Reshaping a Minibinder Against a PRD Domain-Containing Protein

The surface covered by this binder consisted of several helices and a long loop, with exposed methionines and leucines lying alongside acidic side chains. It belonged to a PRD domain-containing protein from Eubacteriales.

Target sequence: MKYLNKILETNEITPDMREKAERLYLEAKSRAENLPLTFGEDAQLMLSNHLMALIKRVLEGKLIDPMEEEMLSEISEKAWEYADIIAGPLFVEAGIEKDRTELFLVGTHAEMAMAAEAAR

The 84-residue starting binder met this surface mainly through its second and third helices.

Starting sequence: MDAKKKFEEYFKRVAARLGKHSPVMYENARYFYNIIKRRVEASPPENREERYEKYFKYFKAYIENLLRAIDIIEEDDRRRRRRR

Here is the predicted structure of the unmutated complex.
């Protein structure tokens, strides 16, 4: 994909992790591209960089600290659905519980894409 | 300097650079910024400083990763132009 090598570089993906990170990234990108939601080029870059950072956190077993429930309530039910489609399989494949805080952050990208679509 | 002021000043500094690169990137950063402000301001006053500190860290990390990605892409574009 257009920015794959740069995204790998900016997230400091090591050579021993690269093959798995690249596969997980391409699979997550494919799930995002199959949504009935369009990400413009810049939104794709933001989402792509975030997904690679998330993949690295999953592979290293170092997810971000939990947010408060009132923060997690800020995204819509549809954004949760899109986040689960895009990124939920990353957790399942790793054999860990889906992390609500990490999914929330993916969901913010979906919210902005929905807002941009509505504004067109 | 309190955490709210530091968070707001940081956003002001990065907003100009994001806006020059992409209005879309600016709007995404502004969206996350506004969510943080809304939810922390809805917290009991005694919790706000700690919550601003916590969420400023998340926001800063997100923005710094994006800025590094932008720098890499811009540097690559400059190298390609020089090589044709």
């Amino acid at each position: 994909m257009k920015y794959l090598n740069k995204i790998l570089e900016t997230n400091e993906i090591t050579p021993d992790m690269r093959e798995k990170a690249e596969r997980l990234y391409l699979e997550a990108k494919s799930r995002a591209e199959n949504l009935p939601l369009t990400f413009g080029e810049d939104a794709q870059l933001m989402l792509s960089n975030h997904l690679m950072a998330l993949i690295k956190r999953v592979l290293e077993g170092k997810l971000i600290d939990p947010m408060e429930e009132e923060m997690l309530s800020e995204i819509s039910e549809k954004a949760w659905e899109y986040a689960d489609i895009i990124a939920g399989p990353l957790f399942v494949e790793a054999g860990i519980e889906k992390d609500r805080t990490e999914l929330f952050l993916v969901g913010t990208h979906a919210e902005m894409a929905m807002a941009a679509e509505a504004a067109r | 300097m309190d955490a709210k002021k530091k968070f707001e000043e940081y956003f002001k500094r990065v907003a100009a650079r994001l806006g020059k690169h992409s209005p879309v990137m600016y709007e995404n950063a502004r969206y996350f910024y506004n969510i943080i402000k809304r939810r922390v301001e809805a917290s009991p006053p005694e919790n706000r400083e700690e919550r601003y500190e916590k969420y400023f860290k998340y926001f800063k990390a997100y923005i710094e990763n994006l800025l590094r990605a932008i720098d890499i892409i811009e540097e690559d574009d400059r190298r390609r132009r020089r090589r044709r």

All structures and binding outcomes described here were predicted by computer, and none was measured. In each round, a script applied one or more changes to the best design so far.

Round 1 combined V24W, K54L and N65Q. Binder Val24 lay against target Asp42 and Ala43, Lys54 bonded to target Glu68 and the Pro66 backbone, and Asn65 grazed target Asn49. With these changes, contact with the target was predicted to weaken. Trp24 reached target Met112 and Gln65 hydrogen-bonded to target His50, but Leu54 found no lasting partner. Losing the lysine's bonds may have outweighed the gains.

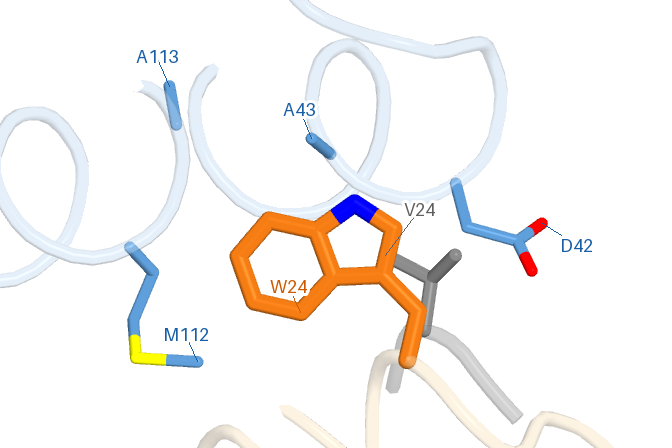
V24W, with the old side chain in gray, the new one in orange, and target Asp42, Ala43 and Met112 in blue. Throughout, dashed lines are the polar contacts of just the one model drawn; the discussion ignores those that don't recur across predictions.

Round 2 brought N28K, K54N and Y55L to the starting design. Binder Asn28 touched target Met46 and Met112, while Lys54 and Tyr55 held the target loop around Glu68. This variant showed greatly reduced binding in the prediction. Lys28 gained a hydrogen bond to target His109, but Asn54 disengaged and Leu55 kept only target Met71. A looser hold on the loop was a plausible cause.

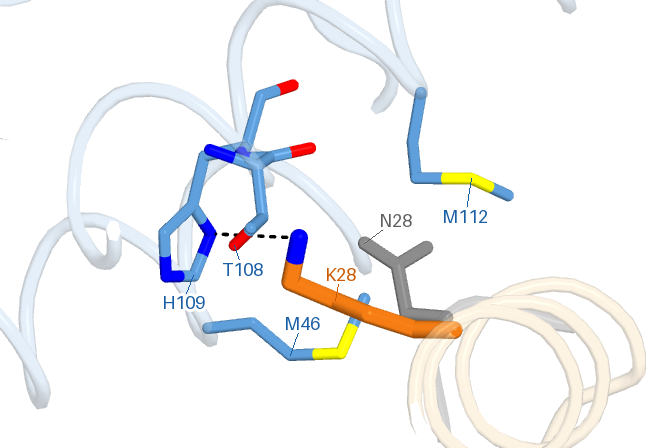
N28K beside target Met46, Thr108, His109 and Met112.

Round 3 tested Y58V in the third helix, where the tyrosine rested on target Asp65 and Met67 and hydrogen-bonded to the Asp65 backbone. As modeled, the change appeared to enhance binding, and it was carried forward. Val58 nestled among target Ile64, Met67 and Leu105. Binder Phe32 also reached target Phe104, and Tyr62 hydrogen-bonded to target Thr108. A compact nonpolar side chain probably suited this hydrophobic patch and let its neighbors settle closer.

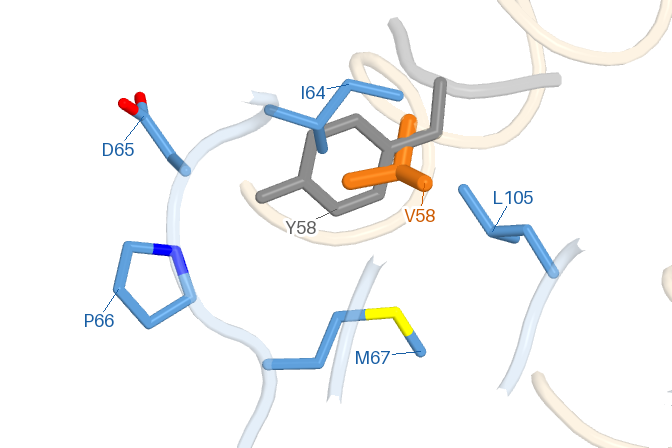
Y58V among target Ile64, Asp65, Met67 and Leu105.

Round 4 added Y31Q, K54R and R79E to the Val58 design. Binder Tyr31 covered target Thr108, Glu111 and Met112, Lys54 paired with target Glu68, and Arg79 sat near the like charge of target Lys6. Once these changes were applied, binding was expected to weaken. Arg54 preserved the lysine's bonds and Glu79 formed a salt bridge to target Lys6, but Gln31 retained only target Met112. The missing ring was the likeliest cost, although it was not tested alone.

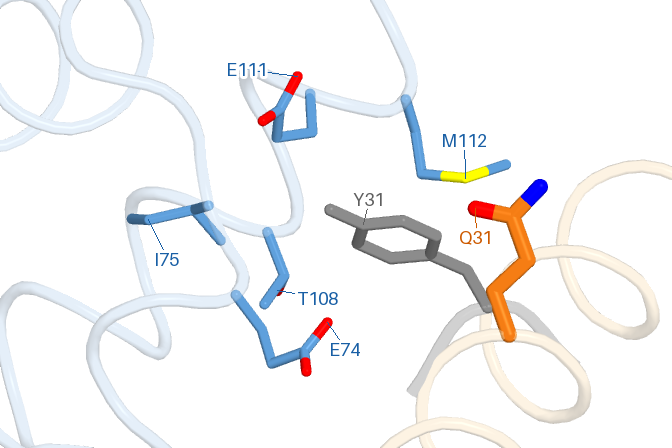
Y31Q near target Thr108, Glu111 and Met112.

Round 5 tried F32L in the second helix, where the phenylalanine touched target Phe104 and Leu105. The variant showed essentially unchanged predicted binding and was not adopted. Leu32 kept only target Phe104, but binder Ile36 met target Met71, and Tyr62 met target His50 and His109. This repacking may have compensated for the smaller side chain.

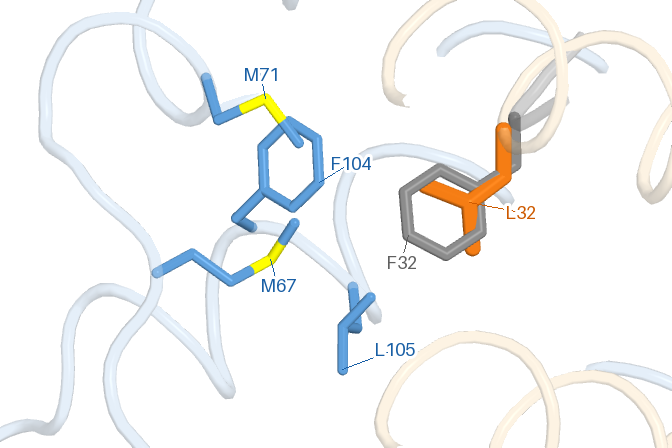
F32L with target Met67, Met71, Phe104 and Leu105.

Round 6 made the change R38A, replacing an arginine that formed a salt bridge with target Glu74. In the model, it appeared to impair binding. Ala38 made no stable contact, and binder Tyr62 lost its packing against target Thr108. Since nothing else was changed, the charge pair probably contributed to the interface.

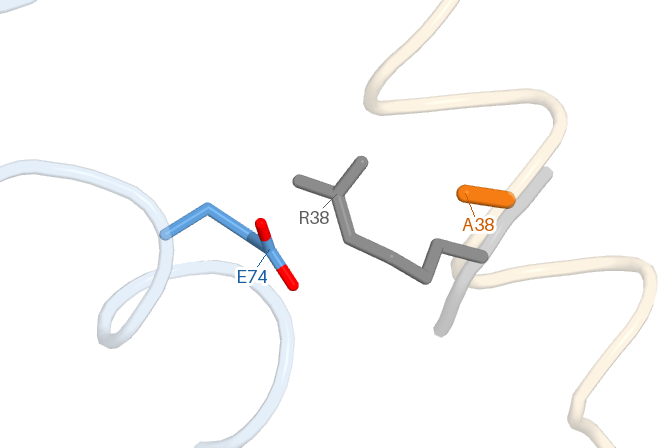
R38A opposite target Glu74.

Round 7 examined R39L. Binder Arg39 lay along target Glu70, Met71 and Glu74, forming hydrogen bonds to Ser73 and the Glu70 backbone and a salt bridge to Glu74. With leucine in place, contact was predicted to weaken. Leu39 kept the packing but none of the polar bonds, and binder Tyr55 lost its bond to the target Glu68 backbone. Leucine could apparently replace the arginine's hydrocarbon stem but not its charged tip.

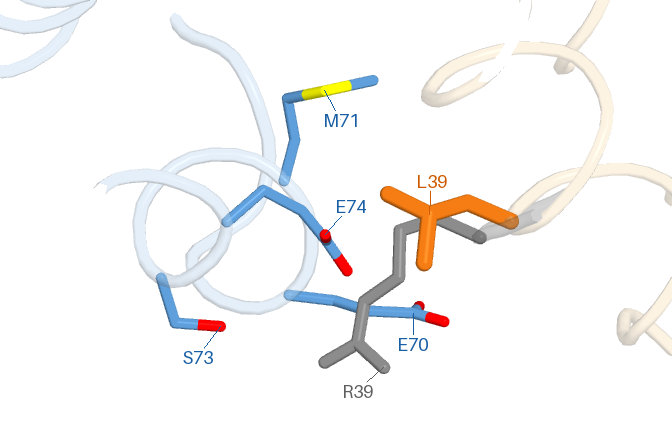
R39L alongside target Glu70, Met71, Ser73 and Glu74.

Round 8 placed N65Y, R68T and D76Y along the third helix. Binder Asn65 hydrogen-bonded to target His50, Arg68 skimmed target Thr10, Asn11 and Asn49, and Asp76 touched target Tyr3. The variant showed reduced computed binding. Tyr65 traded the His50 hydrogen bond for contacts with target Asn49, Ala53 and Arg57, Thr68 bonded to target Asn49, and Tyr76 stayed on target Tyr3. These contacts did not readily explain the decline.

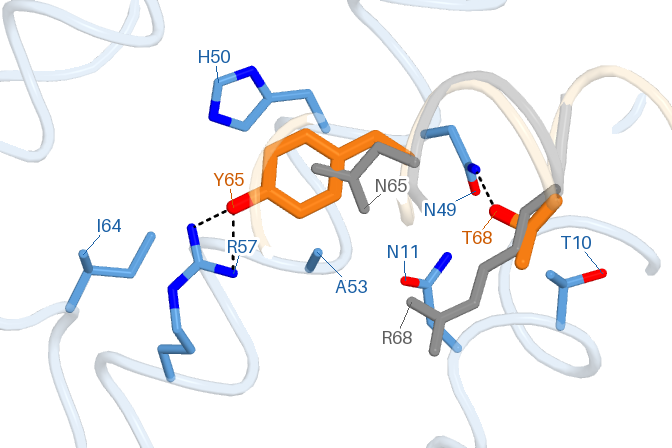
N65Y and R68T near target Thr10, Asn49, His50, Ala53 and Arg57.

Round 9 joined M25L, K54E and I73F. Binder Met25 and Ile73 rested on target Met46 and Leu45, respectively, while Lys54 paired with target Glu68. Modeled together, the changes appeared to impair binding severely. Leu25 and Phe73 kept the same partners, but Glu54 put a negative charge beside target Glu68, and binder Val58 slipped off target Leu105. Replacing attraction with repulsion offered the simplest explanation.

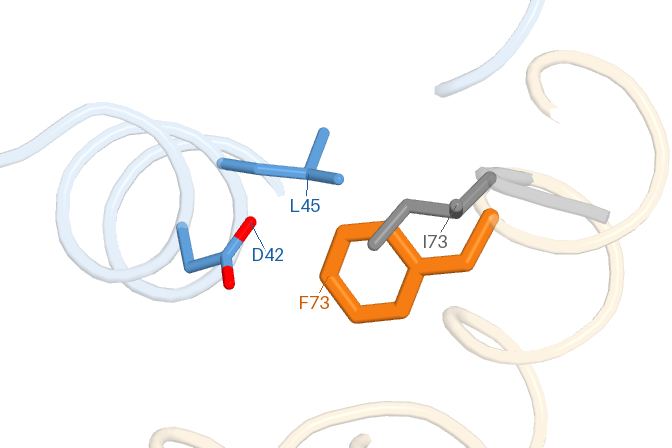
I73F next to target Asp42 and Leu45.

Round 10 introduced S22H in a binder loop, where the serine hydrogen-bonded to target Asp42. Binding was expected to persist about unchanged, and the serine was retained. His22 had no consistent partner, suggesting that this peripheral hydrogen bond added little.

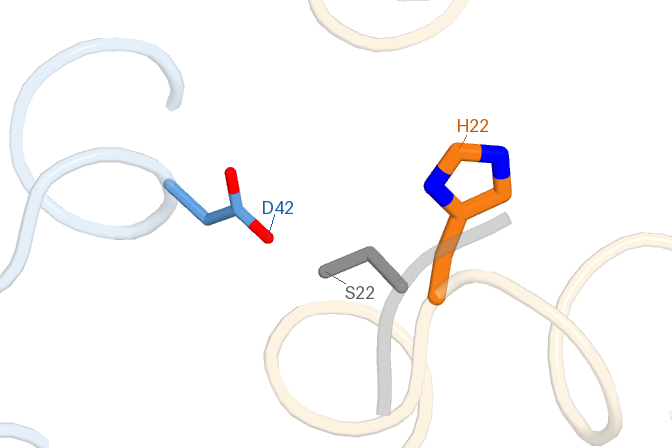
S22H beside target Asp42.

Round 11 combined Y31K, I35V and L66F. Binder Tyr31 lay across target Thr108, Glu111 and Met112, Ile35 touched target Met71 and Glu74, and Leu66 touched target Met46. The variant showed weaker predicted binding. Val35 and Phe66 preserved their contacts, but Lys31 held only target Met112, and binder Val24 and Asn28 also lost packing. As in round 4, removal of the ring at position 31 was a possible cause.

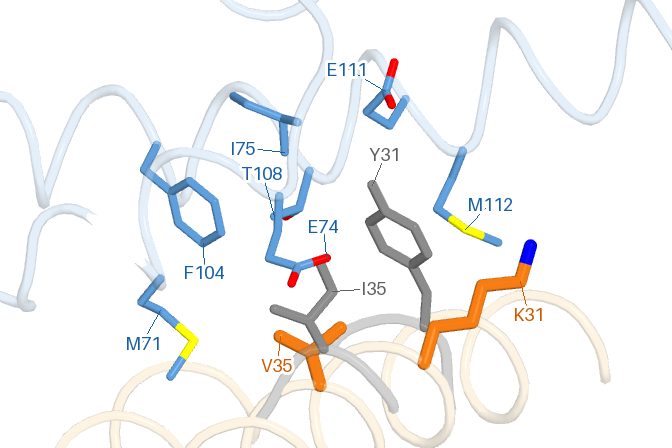
Y31K and I35V with target Met71, Glu74, Thr108, Glu111 and Met112.

Round 12 tested Y31F, R39L and R68Q, replacing the tyrosine over target Met112, the arginine paired with target Glu74, and the arginine brushing target Asn49. In the model, the set appeared to leave binding largely unaffected, and it was not kept. Phe31 retained the tyrosine's partners and added target Ile75, while Gln68 touched target Thr10 and bonded to Asn49. Leu39 again lacked polar bonds, so one or both companion changes may have offset its cost.

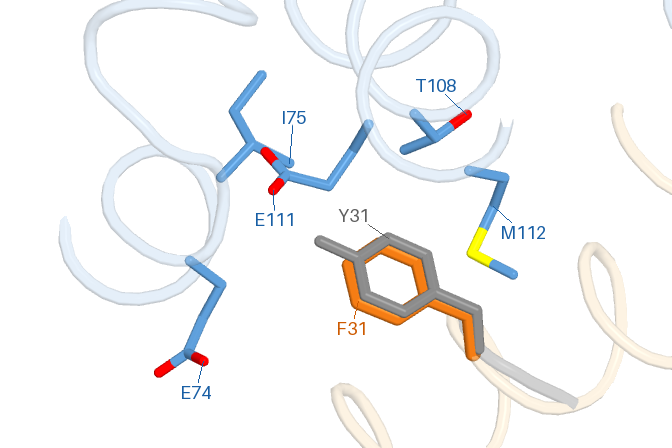
Y31F among target Ile75, Thr108, Glu111 and Met112.

Round 13 tried Y55Q, at a tyrosine that leaned on target Met67 and Met71 and bonded to the Glu68 backbone. With this change, binding was predicted to stay about the same, so the tyrosine remained. Gln55 touched target Glu68 and Met71. Binder Arg51 gained a salt bridge to target Glu68, perhaps balancing the hydrogen bonds to the target backbone lost by Arg39 and Lys54.

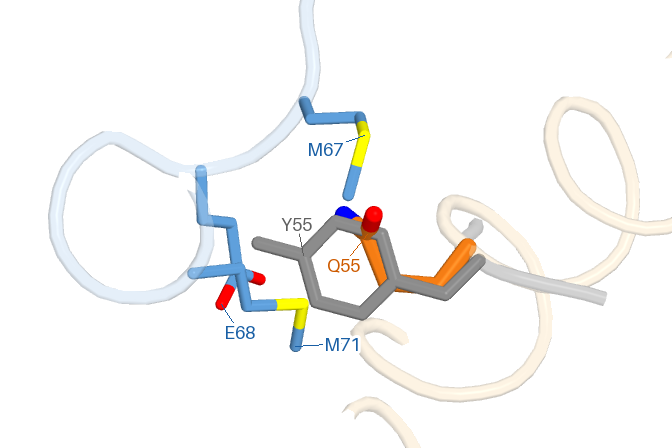
Y55Q against target Met67, Glu68 and Met71.

Round 14 introduced K54W, I72Y and D76Y. Binder Lys54 bonded to the target loop, Ile72 sat among target Tyr3, Lys6, Ile7, Thr10 and Leu45, and Asp76 touched target Tyr3. The variant showed sharply reduced computed binding. Trp54 lay on the loop without a salt bridge, and neither new tyrosine kept hold of the target. Tyr72 may have been too bulky for the isoleucine's niche, though the effects could not be separated.

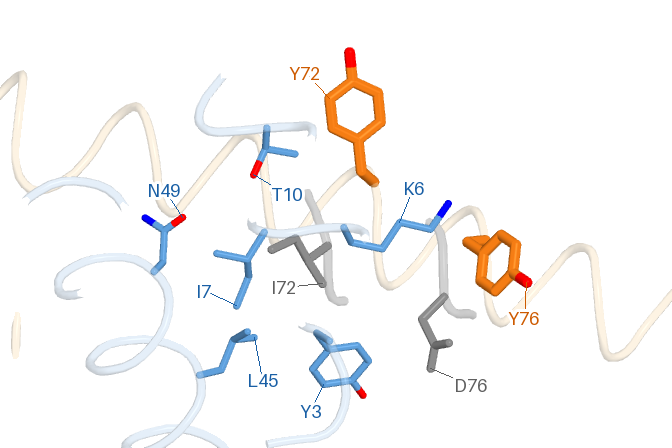
I72Y and D76Y with target Tyr3, Lys6, Ile7, Thr10 and Leu45.

Round 15 combined N28Q, N65T and I73L. Binder Asn28 touched target Met46 and Met112, Asn65 bonded to target His50, and Ile73 rested on target Leu45. When modeled, the combination appeared to enhance binding, and it joined Val58 in the best design so far. Gln28 added contact with target His109 and a hydrogen bond to the Thr108 backbone. Thr65 lay against target Asn49 and His50, Leu73 kept target Leu45, and binder Arg68 bonded to target Asn11. Glutamine's longer reach may have helped, but no single change could be credited.

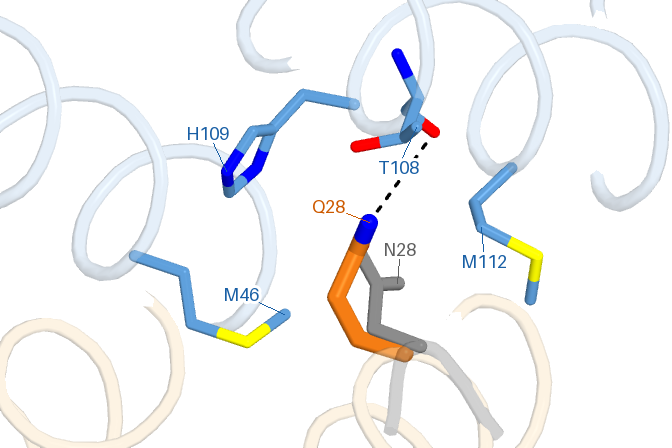
N28Q among target Met46, Thr108, His109 and Met112.

Round 16 applied V58R to this new design, in which the valine touched target Ile64 and Leu105. With arginine there, contact was predicted to weaken. Arg58 left both partners, lay on target Asp65 and Met67, and bonded to the target backbone, much as the original tyrosine had. Filling the hydrophobic patch again seemed to matter more than hydrogen bonding to the loop.

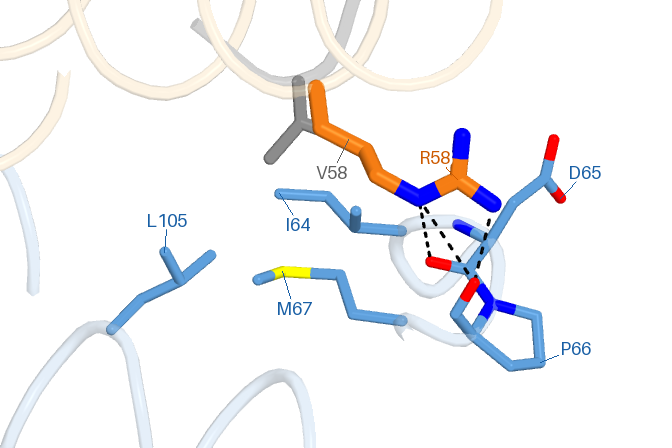
V58R near target Ile64, Asp65, Pro66, Met67 and Leu105.

The best design overall came from round 15 and carried N28Q, Y58V, N65T and I73L. It was predicted to bind far better than the starting design, and its interface was modeled with confidence.

Final sequence: MDAKKKFEEYFKRVAARLGKHSPVMYEQARYFYNIIKRRVEASPPENREERYEKYFKVFKAYIETLLRAIDILEEDDRRRRRRR

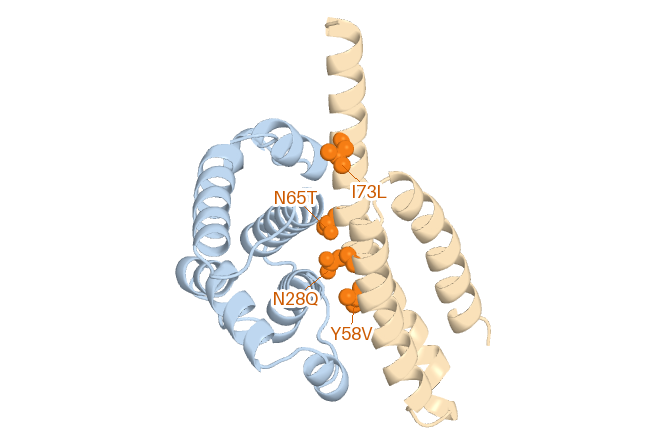
The final complex, with the target in pale blue, the binder in pale orange, and side chains that differ from the start as orange spheres.

Taken together, the predictions favored a binder with a closely fitted nonpolar center. This meant a compact hydrophobic residue at position 58 against target Ile64 and Leu105, with binder Phe32 and Tyr62 packed nearby. Evidence from combined changes also pointed to an aromatic ring at 31, isoleucine at 72, and the set of Gln28, Thr65 and Leu73. Along the acidic edge, the predictions favored arginines at binder positions 38 and 39 facing target Glu74, and probably a positive charge at 54 facing target Glu68. Binder positions 22, 32 and 55 each tolerated a substitution. The choices to avoid, by these predictions, were large polar side chains at 58 and removal of either arginine on its own, along with, less certainly, a negative charge at 54, loss of the ring at 31, and added bulk at 72.